User: The target is a DUF4258 domain-containing protein, or possibly one domain of it: MTELRYHMEPVMDLSDSVYYRNYRLTRHSIERYIERIGSDLGNMIADLDSSWLFDARNKRAARKVSASVYKSEQSGGWALTNGNAVFIVMPENKRHVIVTTLLMEGFK

The starting binder is a nanobody, numbered sequentially along its chain: QVQLQESGGGSVQAGGSLKLSCAASGRLSSDYRIGWFRQAPGQDREFVATIFSDGRTVYADSVKGRFTISRDNAKNTGYLQMNSLKPEDTAVYYCAAREPPPDPDSPPREYWGQGTQVTVSS

Predicted complex (target, then binder):
């Protein structure tokens, strides 16, 4: 039921998924955001709000990032980015699930 | 189908102001966001600001306090008021709009303008 509702503010369920707008942020995607971007859930939400569709012509993207986006697209997904964080997205149960988070220029 | 046209670009001295407009033509849903991006030569496109259909705004840190995004829903037009301009604000500014996806299995629909040049001299 909560997975089908549009959320103006983030809401966390018992599995540690966060529901925000029509997104579901998986625990894994949040952990990768914290690890790779070096920030917190509040900033992840802000980064999602500032994100737009990933452009495959982006030359700054690390090869592994571009490959991951391509793999998502082959499976019916896509990616969103704010120029630094890259969110891999898959549709599931009438929501857009953020499956994982990558750093645009790759690991440091 | 949906087309965006930016206007209001130009040249100003540092410390000056400009107001950009983004007029949408075609049919947009009532729940669309408007965004502004910019791209300087040799750099990637950079997020500037977004305004959602409910009026909530998000700004890049580099422009917060100096730029104000607004919208006129009756005219399907977005605006970017740029104050206290700096030479580093020099870029082509792009307007974008995003509609909700047409169905749950699709990405959101995005539309982009052609861009308008903003040049800030020191």
């Amino acid at each position: 039921m909560t997975e089908l509702r549009y959320h103006m503010e983030p809401v966390m369920d018992l599995s540690d998924s966060v529901y925000y707008r029509n997104y579901r942020l998986t625990r894994h995607s949040i952990e990768r955001y914290i690890e790779r971007i070096g920030s917190d859930l509040g900033n992840m939400i802000a980064d999602l709000d500032s994100s737009w569709l990933f452009d495959a012509r982006n030359k700054r993207a690390a090869r592994k990032v571009s490959a991951s986006v391509y793999k998502s697209e082959q499976s019916g997904g896509w990616a969103l980015t704010n120029g630094n964080a890259v969110f891999i997205v898959m549709p599931e149960n009438k929501r857009h699930v953020i499956v994982t988070t990558l750093l645009m220029e790759g690991f440091k | 189908q949906v087309q965006l046209q930016e206007s209001g670009g130009g040249s100003v001295q540092a410390g000056g102001s400009l107001k950009l407009s983004c007029a949408a033509s075609g049919r947009l849903s009532s729940d669309y966001r408007i965004g502004w991006f910019r791209q300087a030569p040799g750099q990637d496109r950079e997020f500037v600001a977004t305004i959602f259909s409910d009026g909530r705004t998000v700004y890049a840190d580099s422009v917060k306090g100096r730029f104000t995004i607004s919208r006129d829903n009756a005219k399907n037009t977005g605006y970017l008021q740029m104050n206290s301009l700096k030479p580093e604000d020099t870029a082509v500014y792009y307007c974008a709009a995003r509609e909700p996806p047409p169905d749950p299995d699709s990405p959101p629909r995005e539309y982009w303008g052609q861009g308008t040049q903003v040049t800030v001299s020191s």

How does it sit?

Advisor: All structures and outcomes here are computed, and none has been tested experimentally. The binder's framework residues F37 and W112, with R98 and E110 of CDR3, gather around target W52. CDR2 meets target R21 and D49, CDR3 reaches target W78, K94 and H96, and framework D44 forms a salt bridge with target R60. This is the first template, the design that mutations are made on and compared with.

User: Would R98W hurt the binder's grip?

Advisor: Yes, predicted binding weakens greatly. The arginine hydrogen-bonds to the backbone of target S51 and packs against W52, whereas tryptophan only grazes both. New CDR3 contacts with target P91 and H96 do not compensate.

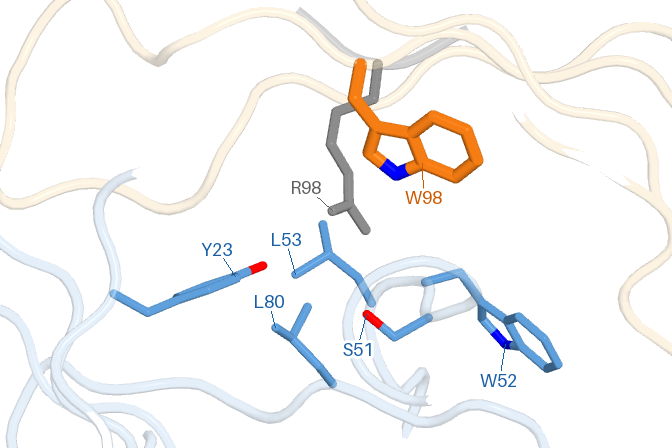
R98W beside target S51 and W52, with the old side chain gray, the new one orange and the target blue. Here and below, any dashes link polar atoms that lie close in one sampled model; the discussion ignores those that don't recur across predictions.

User: Imagine a design differing only by L28T. How would its affinity compare?

Advisor: Predicted affinity is comparable. Neither side chain at this CDR1 position keeps contact with the target, and the template stays.

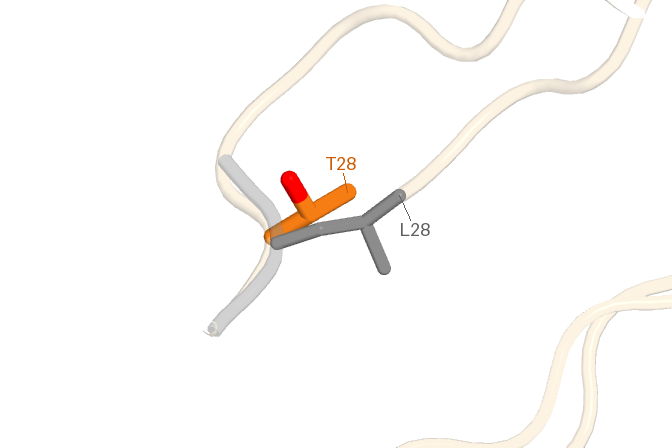
L28T, with no target residue near enough to draw.

User: Is T50D/P107I tolerated?

Advisor: No, it fares far worse, with no reliable complex predicted. In the template, T50 of CDR2 brushes target D49 and W52, while P107 of CDR3 rests on target W78. Aspartate might repel D49, but either mutation could be responsible.

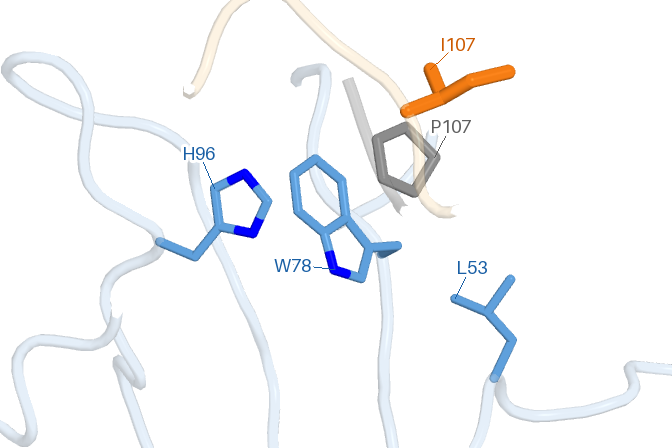
P107I laid onto the template's pose, near target L53, W78 and H96.

User: Would G35K be a step backward?

Advisor: Yes, a large one in the predictions, which no longer settle on a binding pose. This CDR1 glycine makes no lasting contact, but lies near target residues 48 to 52. A long, charged side chain may be hard to bury there.

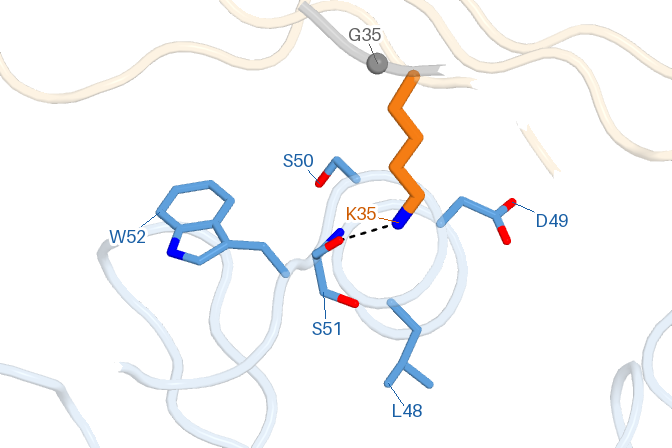
G35K beside the target stretch from L48 to W52.

User: Would G35Q/D105N outcompete the template?

Advisor: Plausibly yes: predicted binding improves, and this becomes the template. Q35 hydrogen-bonds to the backbone of target D49 and S51, so a neutral amide seems to suit the site where lysine does not. In CDR3, N105 packs against target P91, which aspartate only skimmed. Binder T50 also gains a hydrogen bond to target D49's backbone, D54 a salt bridge with target R21, and R45 contact with target W52. The two mutations' contributions cannot be separated.

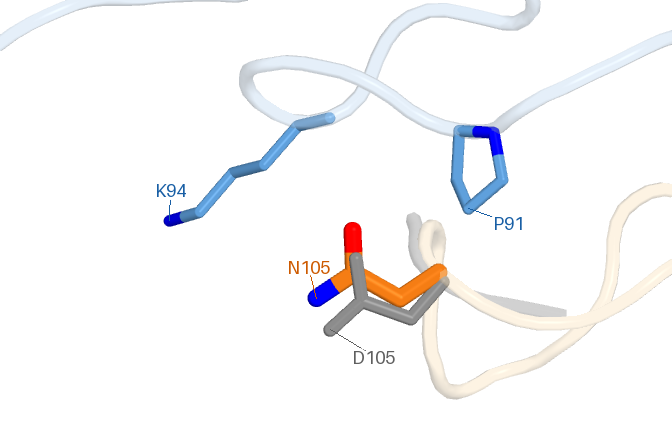
D105N near target P91 and K94.

User: Would P108I weaken the grip?

Advisor: Yes, severely, by prediction: no convincing pose emerges. The proline lies against target L53 and W78. Isoleucine is also hydrophobic, so the ring's shape or its restraint on CDR3 probably matters.

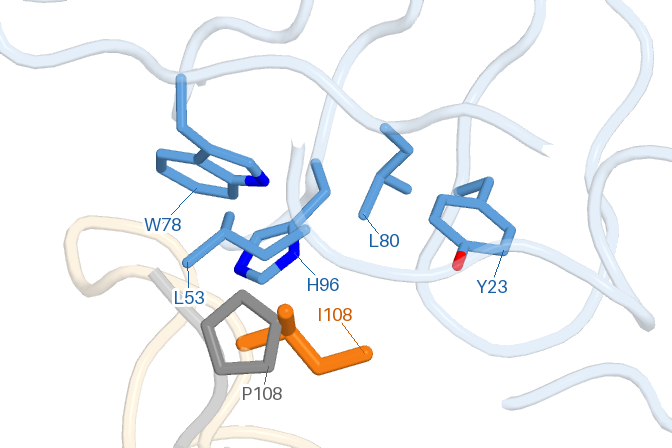
P108I near target L53, W78 and H96.

User: How would affinity compare with F52L/S106K?

Advisor: It is expected to be roughly unchanged, so neither mutation is kept. In CDR2, leucine packs against target R21 and D49 as phenylalanine does. In CDR3, K106 retains the bond to target H96, which uses the binder's backbone. Binder R33 gains contacts with target L48 and D49, while R56 and V58 lose theirs with D49, and R45 leaves target W52.

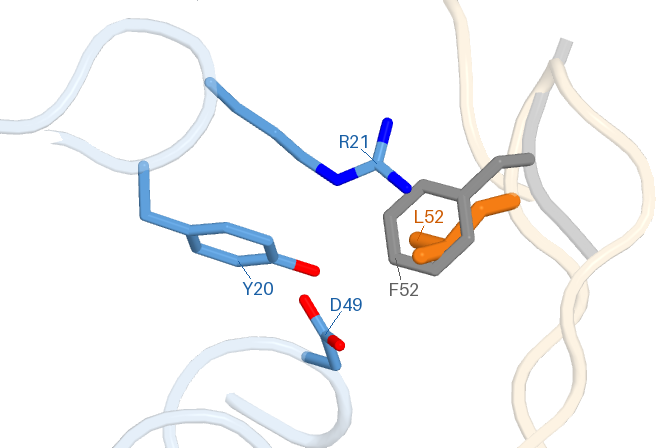
F52L beside target Y20, R21 and D49.

User: Is V58I tolerated without loss of affinity?

Advisor: No, predicted affinity drops sharply. Both side chains at this CDR2 position pack against target D49, so the contacts do not explain the loss.

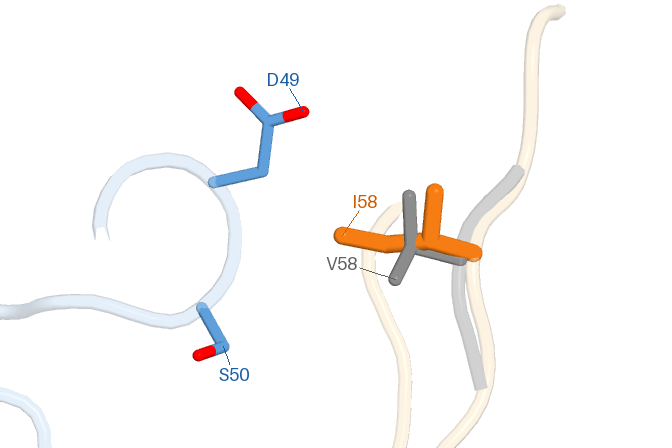
V58I beside target D49 and S50.

User: Would D54Y set the binder back?

Advisor: Yes, a long way, and no dependable pose is predicted. This CDR2 aspartate touches target M8 and pairs with R21. Tyrosine removes the negative charge that presumably holds that pairing, and adds bulk.

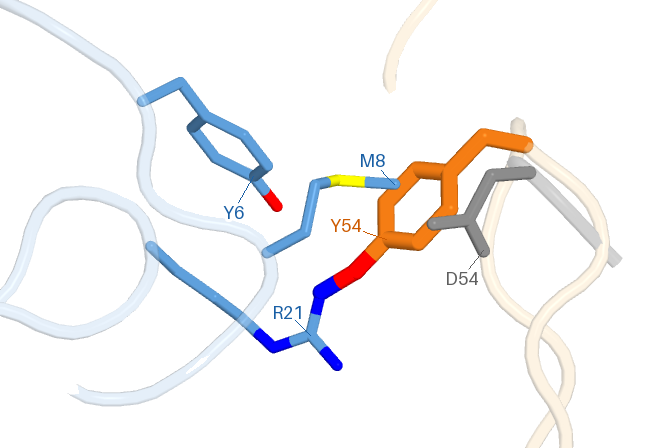
D54Y near target Y6, M8 and R21.

User: Would F52I outcompete the template?

Advisor: No, it is predicted to lose. Isoleucine keeps contact with target R21 but not D49, and binder Q35 and R56 lose their bonds to D49 too, despite gains at binder D31 and R33. Since leucine reaches both target residues, branching close to the backbone may be the problem.

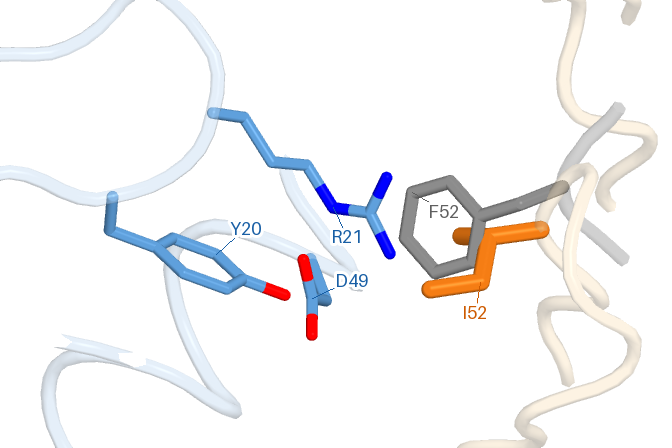
F52I near target Y20, R21 and D49.

User: Would V58H/E110Y hurt binding?

Advisor: Yes, modelled binding is much weaker. H58 touches target A46 as well as D49. Y110 still packs against target W52 and L53, but trades glutamate's hydrogen bond to the L53 backbone for one to S51's. Binder W112 loses target W52, while R98 and P101 gain contacts. Either mutation could be at fault, though position 58 has already proved sensitive.

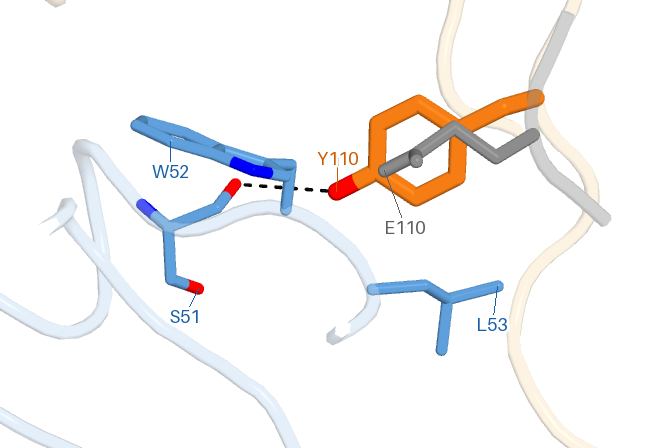
E110Y beside target S51, W52 and L53.

User: Imagine changing only P107M. How would affinity compare?

Advisor: Predicted affinity is higher, making this the template. Proline touches target W78, whereas methionine reaches both W78 and L53, its flexible, nonpolar chain probably covering that patch better. Nearby, binder N105 swaps target P91 for a hydrogen bond to the K94 backbone, and P108 gains contact with target H96.

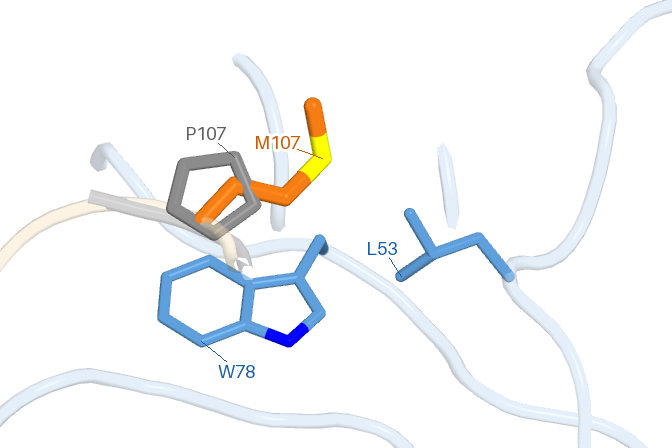
P107M beside target L53 and W78.

User: Is D54T tolerated?

Advisor: No, much of the predicted affinity is lost. Threonine still touches target M8 but cannot form the salt bridge with R21. With both small and large neutral replacements faring badly, charge looks like the requirement.

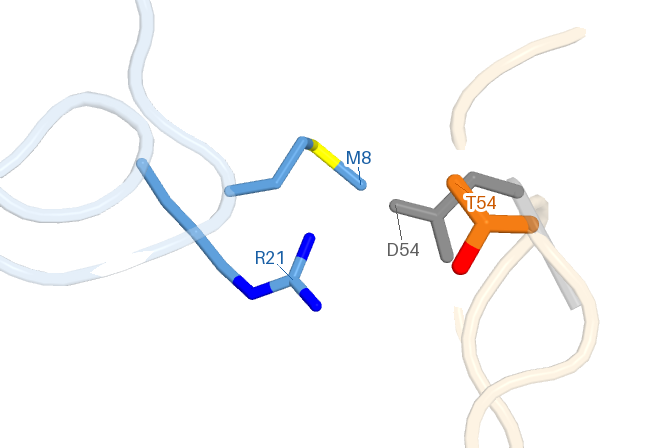
D54T near target M8 and R21.

User: Would P100S be a step backward?

Advisor: No, it is a predicted step forward and joins the template. This CDR3 proline has no stable target contact, and serine only grazes target Y6. However, binder R98 gains another hydrogen bond to target S51, so the benefit may be indirect, from letting the loop adjust.

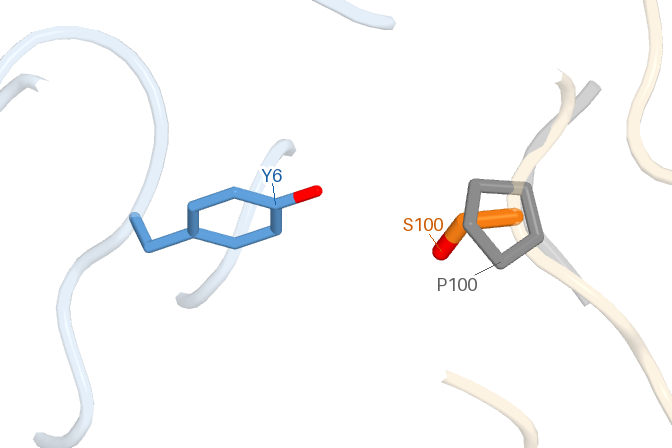
P100S near target Y6.

User: Would F52Y/D103N outcompete the template?

Advisor: Plausibly not; they are evenly matched in the predictions, and the template stays. Tyrosine preserves the packing against target R21 and D49 and adds a hydrogen bond to D49. Binder R33 gains bonds to target S51, while CDR3 position 103 stays clear of the target. Extra hydrogen bonds do not guarantee an improvement.

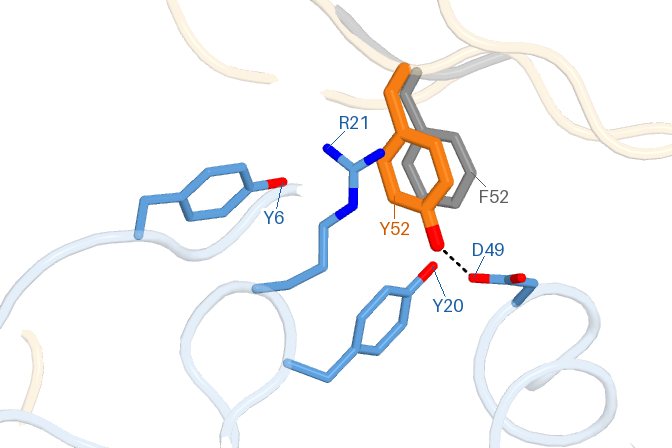
F52Y among target Y6, Y20, R21 and D49.

User: Would F52Q/N105I hurt the grip?

Advisor: Yes, predicted binding weakens greatly. Q52 touches target R21 and hydrogen-bonds to D49, but no longer packs against the latter. I105 lacks asparagine's amide, loses the bond to target K94's backbone, and only skims W78, P91 and K94. Either loss could matter, and new bonds from binder R33 and R98 do not rescue the design.

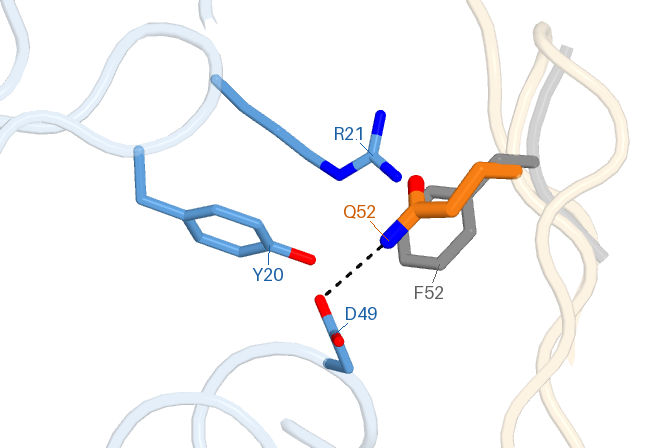
F52Q near target Y20, R21 and D49.

User: Which design is best overall?

Advisor: The one carrying G35Q/P100S/D105N/P107M, with a confidently modelled interface and far better predicted binding than the start.

Its sequence is: QVQLQESGGGSVQAGGSLKLSCAASGRLSSDYRIQWFRQAPGQDREFVATIFSDGRTVYADSVKGRFTISRDNAKNTGYLQMNSLKPEDTAVYYCAARESPPDPNSMPREYWGQGTQVTVSS

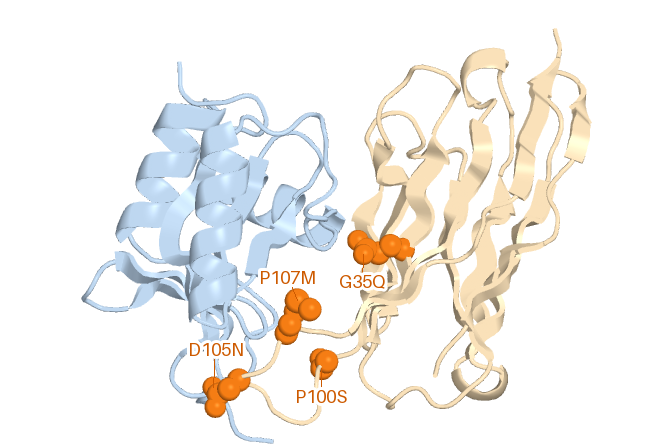
The final complex, with the target pale blue, the binder pale orange and the mutated side chains as orange spheres.

User: What does this target want from a binder?

Advisor: The predictions favor surrounding target W52 with binder F37, R45, E110 and W112, while polar side chains bond to the neighboring target backbone: Q35 to D49 and S51, T50 to D49, R98 to S51, and E110 to L53.

In CDR2, they favor a negative charge at 54 for target R21, valine at 58, and a residue at 52 that packs against both target R21 and D49. Phenylalanine does this, as do leucine and tyrosine, each tried only alongside another mutation.

In CDR3, they favor methionine at 107 over target L53 and W78, proline at 108, and serine rather than proline at 100. N105 bonds to target K94, and the backbone at binder 104 and 106 holds target H96.

They argue against lysine at 35, tryptophan at 98, neutral residues at 54, and isoleucine at 52, 58 or 108, where a similarly hydrophobic side chain is not enough.